# Shaping a minibinder for a bacterial SRPBCC family protein

The starting design is a 70-residue minibinder whose first two helices lie against a largely hydrophobic patch on a bacterial SRPBCC family protein.

Target: MAVTALAQKEFIVNTTPDRVWRLIGKVIFSVLPGMESMEILDENNFRALLRVKMMGFEWVLKLKGEMVDISPPESFSVRLLLEGLGGLVKADQRVALVMTPVENGKTAVACRAAAEGMGFLQRTLLMGQARSFARQTFEAIEKRLKELA

Starting design: GRFRFDSYEEWASWFLRNFRKAMRLAPKKSESAVQKAIDIFKLAERAENADEMDDAAEKLDDLVQELEAA

Predicted structure:
Amino acid sequence: MAVTALAQKEFIVNTTPDRVWRLIGKVIFSVLPGMESMEILDENNFRALLRVKMMGFEWVLKLKGEMVDISPPESFSVRLLLEGLGGLVKADQRVALVMTPVENGKTAVACRAAAEGMGFLQRTLLMGQARSFARQTFEAIEKRLKELA
Amino acid sequence: GRFRFDSYEEWASWFLRNFRKAMRLAPKKSESAVQKAIDIFKLAERAENADEMDDAAEKLDDLVQELEAA
């Protein structure tokens, strides 16, 4: 199965990687566009319901997330399984964040998102929206981290 | 069947155009019409040969015609 890039973003936060790590923990569950509810299942697993507008009406997507490859304060990844729209959407995504110290006590944050397992019709139909969702999420992360730092 | 597509790409382009049309029209009729369109999409995604591709196209064409006949 081919891996398809959805979005990437790099930015500087005016604080240390340890603090960025803690701030991410405070905001990560509030930055998803359209989030209606969220349930923490255990330390590394969560579920959420997202409300999205597609094809002229609103849909609820079911999201299951798993935190993986956790290396504080430097990096982590999240596997996201999305399902909804009567079965039209079924996606397996991976989001990775990397925090690297840079000069003057600052942190470079790199965000990347990719998807796999999308069929050709599904990808052709939904890729623009999937990319937009990922970009909006990363923009929200940047905004929240810069506000709180 | 009803359709003669010269390539996978031609079939997919036709299918997606008509699927988008069905998804514009179906909500005006019923939630079951929306789910029917989605089920046909899933059938098309699973198609492995020309017969299955044609079958999905015929089902979608029938659905669009039903939705247009208001």

Binder helix 1 runs from the target's helical Phe120, Leu121, Thr124 and Leu125 across to its strand residues Phe57 and Trp59. Binder helix 2 passes the target's Gly86–Gly87 loop and Leu88, then reaches the backbone around Leu121. All structures and outcomes here are predictions, with no affinity measurements behind them.

Every mutation is in the binder, and each design is compared with the baseline, the best design so far.

## Leu16Ile and Lys42Ala

Q: What happens with Leu16Ile in helix 1 and Lys42Ala in helix 2?

A: Predicted binding is essentially unchanged. Ile16 covers the target's Leu121, Thr124 and Leu125 just as leucine does, while Ala42 gives up lysine's contact with target Gly87. Neither mutation is kept.

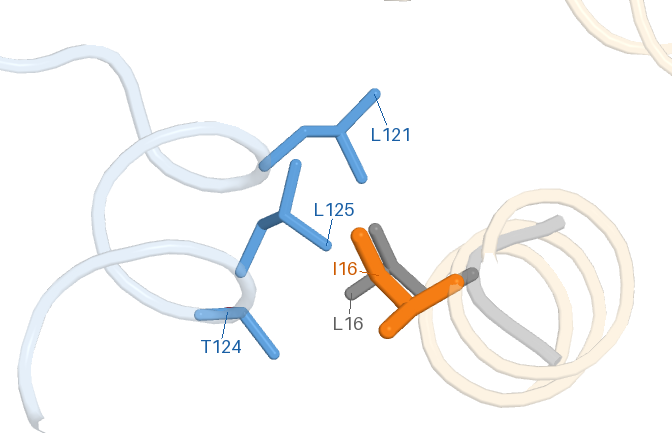
Leu16Ile beside target Leu121, Thr124 and Leu125, with the old side chain gray, the new one orange and target residues blue. Here and below, any dashes link polar atoms that lie close in one sampled model; the text goes by what most predictions agree on, which may be fewer bonds.

## Phe19Ile

Q: How does Phe19Ile, in helix 1, fare?

A: It brings a large predicted loss. Phe19 lies against the target's Leu88 and Leu125, and with isoleucine the binder has no reliable modelled placement. The smaller side chain probably cannot span those two leucines.

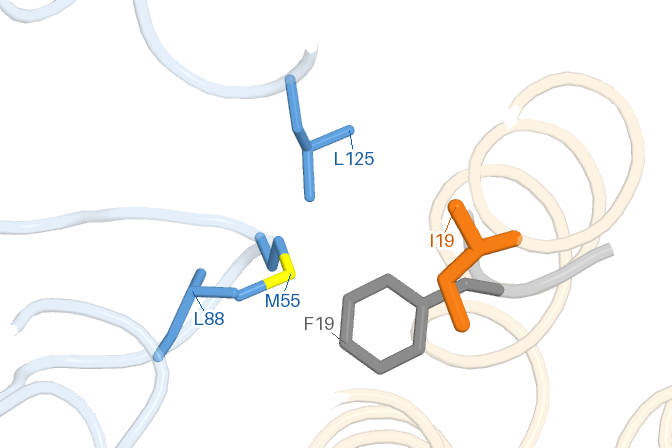
Phe19Ile with target Met55, Leu88 and Leu125.

## Glu45Ala

Q: What does Glu45Ala do in helix 2?

A: The modelled interaction gets much weaker. Glu45 touches target Gly119 and Leu121 and hydrogen-bonds to the backbone of Leu121 and Gln122. Alanine's methyl group cannot make such bonds, which may be why the binder's position becomes uncertain.

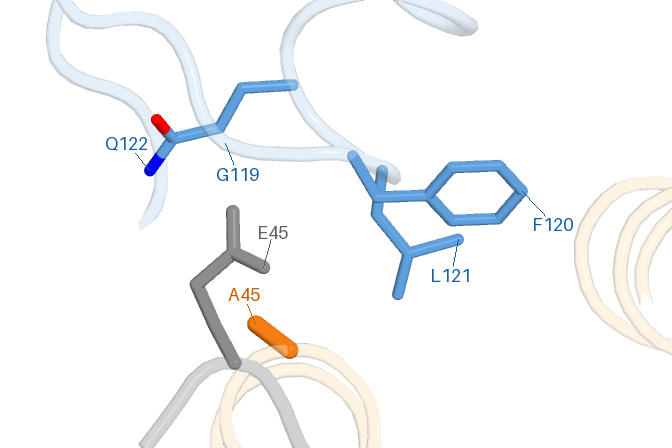
Glu45Ala with target Gly119, Phe120, Leu121 and Gln122.

## Ile38Val and Asp51Glu

Q: What about Ile38Val in helix 2 with Asp51Glu in helix 3?

A: The predicted effect is positive, and this design becomes the baseline. Val38 keeps isoleucine's contact with target Leu88 but meets Gly87 instead of Gly86. Position 51 has no lasting target contact with either residue. Elsewhere, binder Pro27 gains target Trp59, and binder Lys28 gains target Phe57. A smaller residue at 38 may let the binder settle differently, but neither mutation can be credited alone.

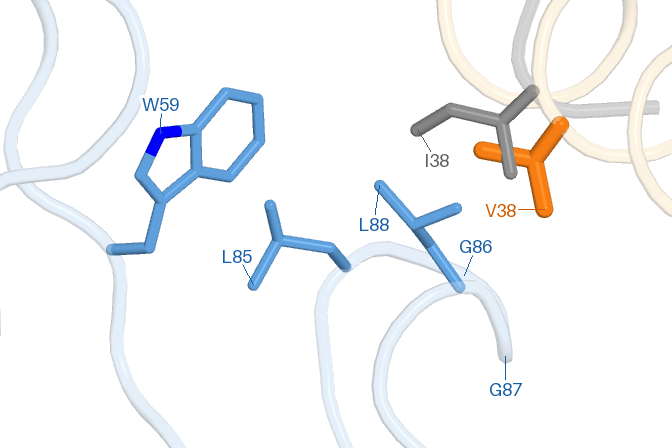
Ile38Val with target Trp59 and Leu85 through Leu88.

## Lys42Leu

Q: How does helix 2 respond to Lys42Leu?

A: This mutation is predicted to improve binding and is carried forward. Lysine rests against target Gly87, whereas leucine only grazes it, so the contacts do not explain the gain.

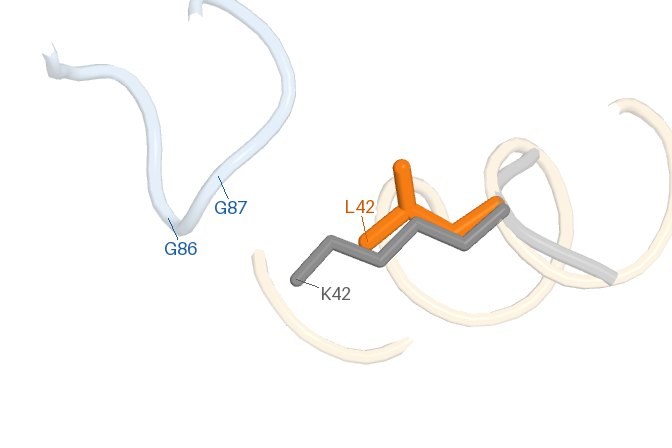
Lys42Leu near target Gly86 and Gly87.

## Leu42Val

Q: And Leu42Val at the same position?

A: This design is expected to be a weaker binder, so leucine stays. Both residues just brush target Gly87, but the binder's Pro27 loses target Trp59 and its Lys28 loses Phe57. Valine, branched close to the backbone, generally suits helices less well than leucine and may disturb how the binder sits.

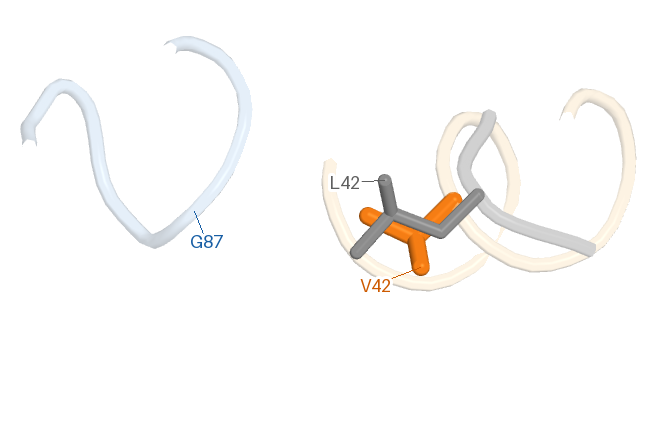
Leu42Val near target Gly87.

## Arg20His and Glu45Asp

Q: What follows from Arg20His in helix 1 together with Glu45Asp?

A: The predicted effect is strongly negative. His20 retains arginine's contact with target Leu125. Asp45 still touches target Gly119 and Leu121 and bonds to the Leu121 backbone, but loses the bond to Gln122. The shorter acid is the likelier cause, given Glu45Ala, although histidine may contribute.

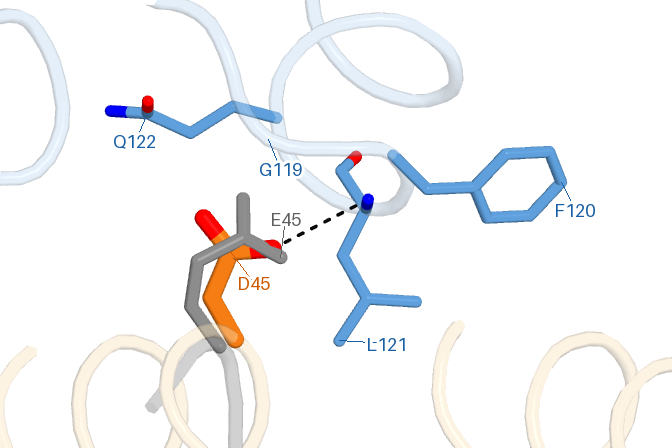
Glu45Asp with target Gly119 through Gln122.

## Asp55Glu

Q: Does Asp55Glu in helix 3 make a difference?

A: The predicted effect is neutral, and the baseline stands. The charge is preserved, and neither acid has a steady contact with the target.

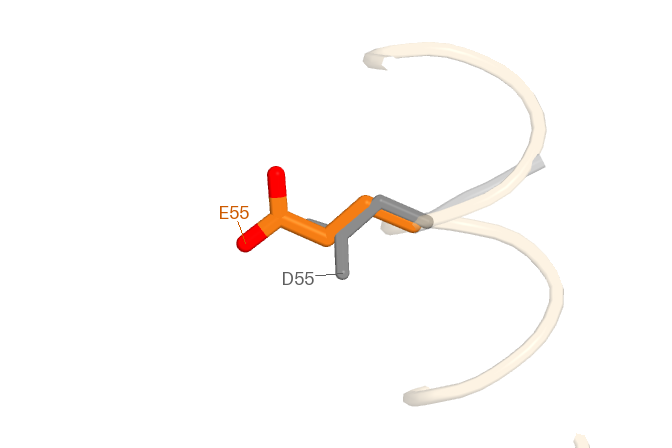
Asp55Glu, with no target residue near enough to draw.

## Val34Thr

Q: What comes of Val34Thr in helix 2?

A: The modelled interaction holds about level. Threonine resembles valine in shape and still lies against target Trp59, despite its hydroxyl group. Neighboring binder Gln35 stops packing against target Gly86, at no evident cost. Valine stays.

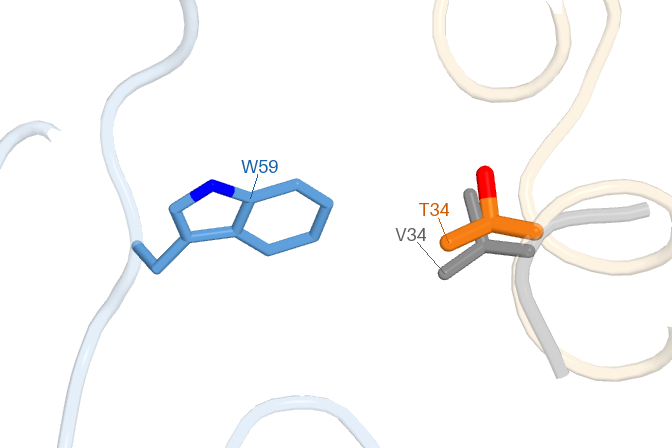
Val34Thr beside target Trp59.

## Glu45Ala on the current baseline

Q: How does Glu45Ala fare now that Val38, Leu42 and Glu51 are present?

A: It is again predicted to impair binding severely. Without glutamate's bonds to the backbone of target Leu121 and Gln122, no dependable arrangement emerges. The accumulated mutations apparently cannot replace this anchor.

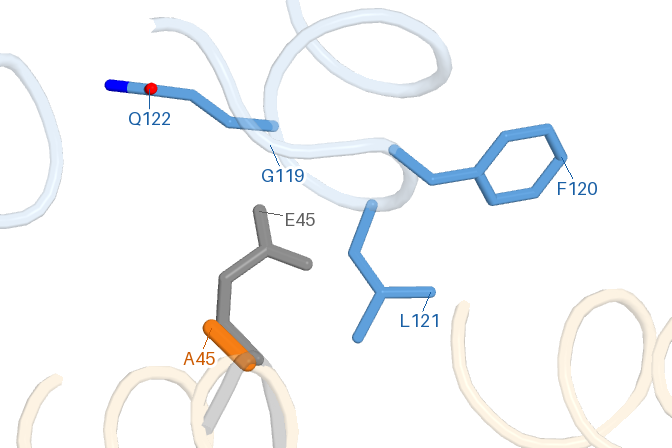
Glu45Ala laid onto the earlier design's pose, with target Gly119 through Gln122.

## Met23Phe

Q: What is the effect of Met23Phe in helix 1?

A: The result is a predicted loss. Phenylalanine keeps methionine's contacts with target Met55 and Trp59 and adds Leu85 and Leu88. Touching more residues need not mean fitting better: the rigid ring may crowd a space that flexible methionine fills comfortably.

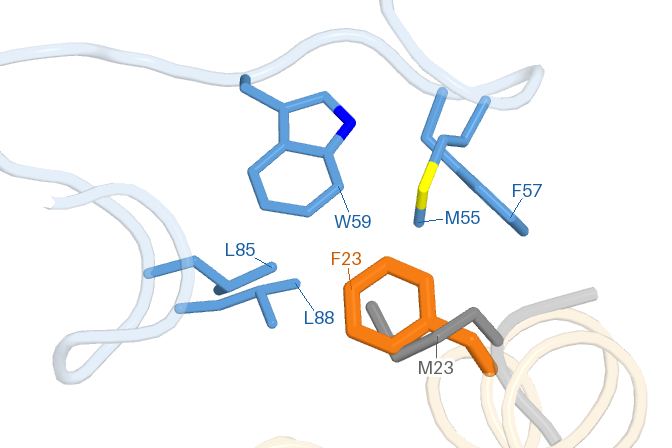
Met23Phe among target Met55, Phe57, Trp59, Leu85 and Leu88.

## Glu45Ser

Q: Where does Glu45Ser leave the design?

A: It is expected to be a far weaker binder. Serine barely reaches target Leu121 and makes neither of glutamate's backbone bonds. The binder's Phe15, Pro27 and Lys28 also lose target Leu121, Trp59 and Phe57, respectively. Polarity alone seems insufficient without glutamate's length and carboxylate.

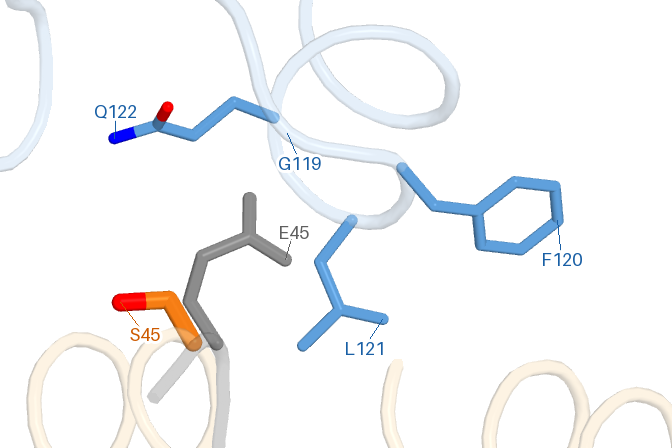
Glu45Ser with target Gly119 through Gln122.

## Glu31Lys

Q: What does the charge reversal Glu31Lys do in helix 2?

A: There is no clear predicted change, and it is not kept. Neither side chain engages the target consistently, which probably explains why either charge is tolerated.

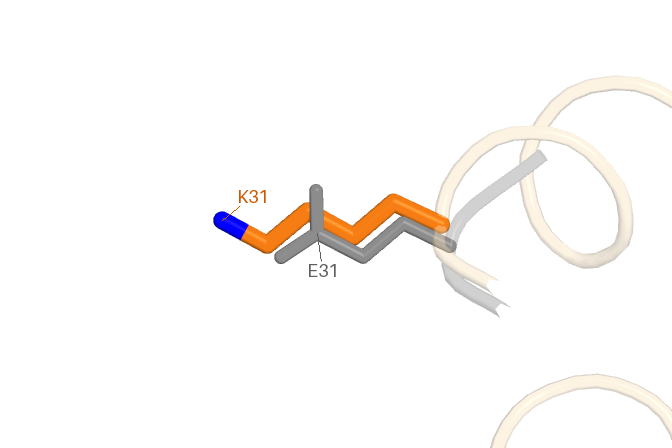
Glu31Lys, with no target residue within drawing range.

## Ala44Glu

Q: What about Ala44Glu, also in helix 2?

A: The modelled interaction gets far weaker. Alanine only skims target Leu121, while glutamate presses against it. That puts a charge against a hydrophobic side chain and next to the binder's own Glu45, and either could be costly. The same amino acid can suit one position and clash with its neighbor's surroundings.

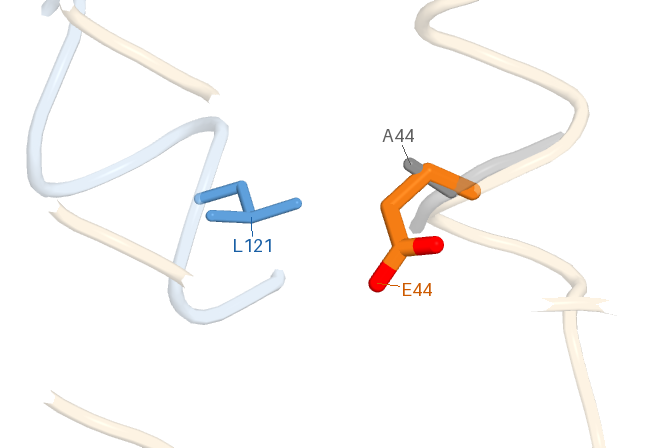
Ala44Glu beside target Leu121.

## Arg20Ile

Q: How does Arg20Ile, in helix 1, turn out?

A: It gives a predicted gain and joins the baseline. Both residues contact target Leu125, so the difference probably lies in chemistry: isoleucine offers that leucine a compact, nonpolar partner in place of a long, charged one.

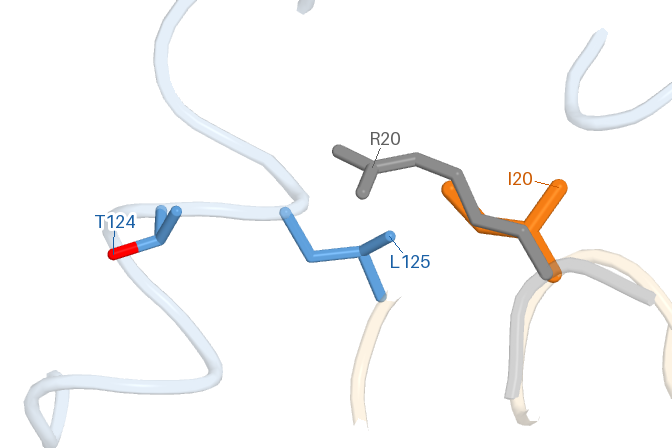
Arg20Ile near target Thr124 and Leu125.

## Arg17Lys and Pro27Ala

Q: What happens when helix 1 takes both Arg17Lys and Pro27Ala?

A: Predicted binding stays about the same. Position 17 has no stable target contact either way, and Ala27 meets target Phe57 and Trp59 as proline does. Binder Ile20 picks up target Met55, and binder Arg24 picks up Phe57, without evident benefit. The baseline is unchanged.

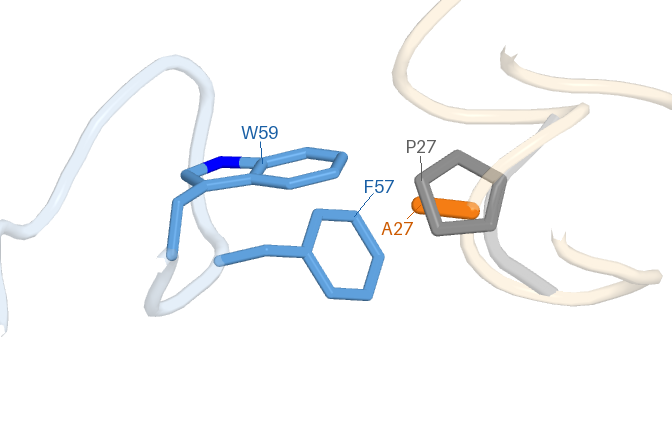
Pro27Ala with target Phe57 and Trp59.

## Leu16Ile and Phe19Val

Q: And Leu16Ile paired with Phe19Val?

A: The pair is predicted to impair binding greatly. Ile16 keeps target Leu121 and Thr124 and adds Leu125, while Val19 retains Leu125 but loses Leu88. Elsewhere, binder Arg24 and Val38 gain target Met55 and Gly86, while binder Lys28 and Gln35 stop packing against Phe57 and Gly86. Losing the ring at 19 is the probable cause, since Phe19Ile alone gives a large predicted loss and Leu16Ile appears in an earlier neutral pair.

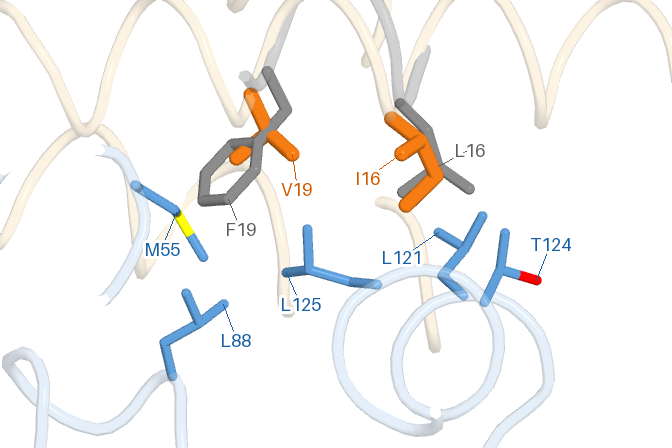
Leu16Ile and Phe19Val with target Met55, Leu88, Leu121, Thr124 and Leu125.

## The final design

The best design carries Arg20Ile, Ile38Val, Lys42Leu and Asp51Glu. It is expected to be a much stronger binder than the starting design, and its interface is modelled with confidence.

Final design: GRFRFDSYEEWASWFLRNFIKAMRLAPKKSESAVQKAVDIFLLAERAENAEEMDDAAEKLDDLVQELEAA

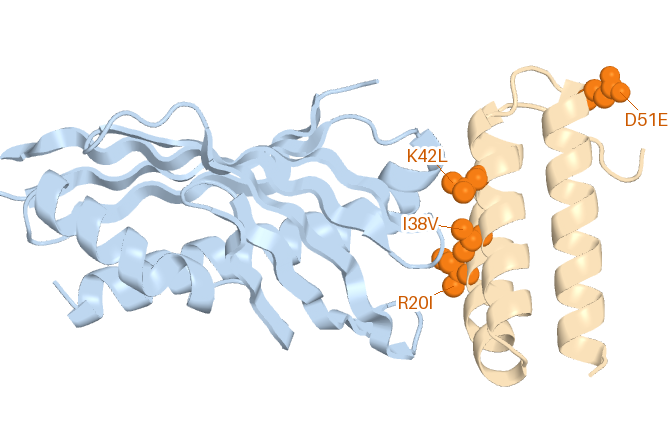
The whole final complex, with the target pale blue, the binder pale orange and side chains that differ from the start as orange spheres.

## What this target wants

The predictions favor a hydrophobic face with a precise polar anchor. That anchor is binder Glu45, which in the final design hydrogen-bonds to the backbone of target Phe120, Leu121 and Gln122. Every design that shortens it shows a large predicted loss.

On the binder's hydrophobic face, they favor a large aromatic ring at 19 to span target Leu88 and Leu125, nonpolar isoleucine at 20, and flexible methionine at 23 against target Met55 and Trp59. Binder Tyr8, Trp11, Ala12, Phe15 and Phe41 complete the cover of the target helix, though none is tested by mutation. Leucine is preferred at 42, and valine at 38 is supported only alongside Glu51.

Binder positions 31, 34 and 55 tolerate the substitutions tried. The predictions argue against shrinking Phe19 or Glu45, putting a rigid ring at 23, using valine at 42, or replacing the small Ala44 with an acid beside target Leu121.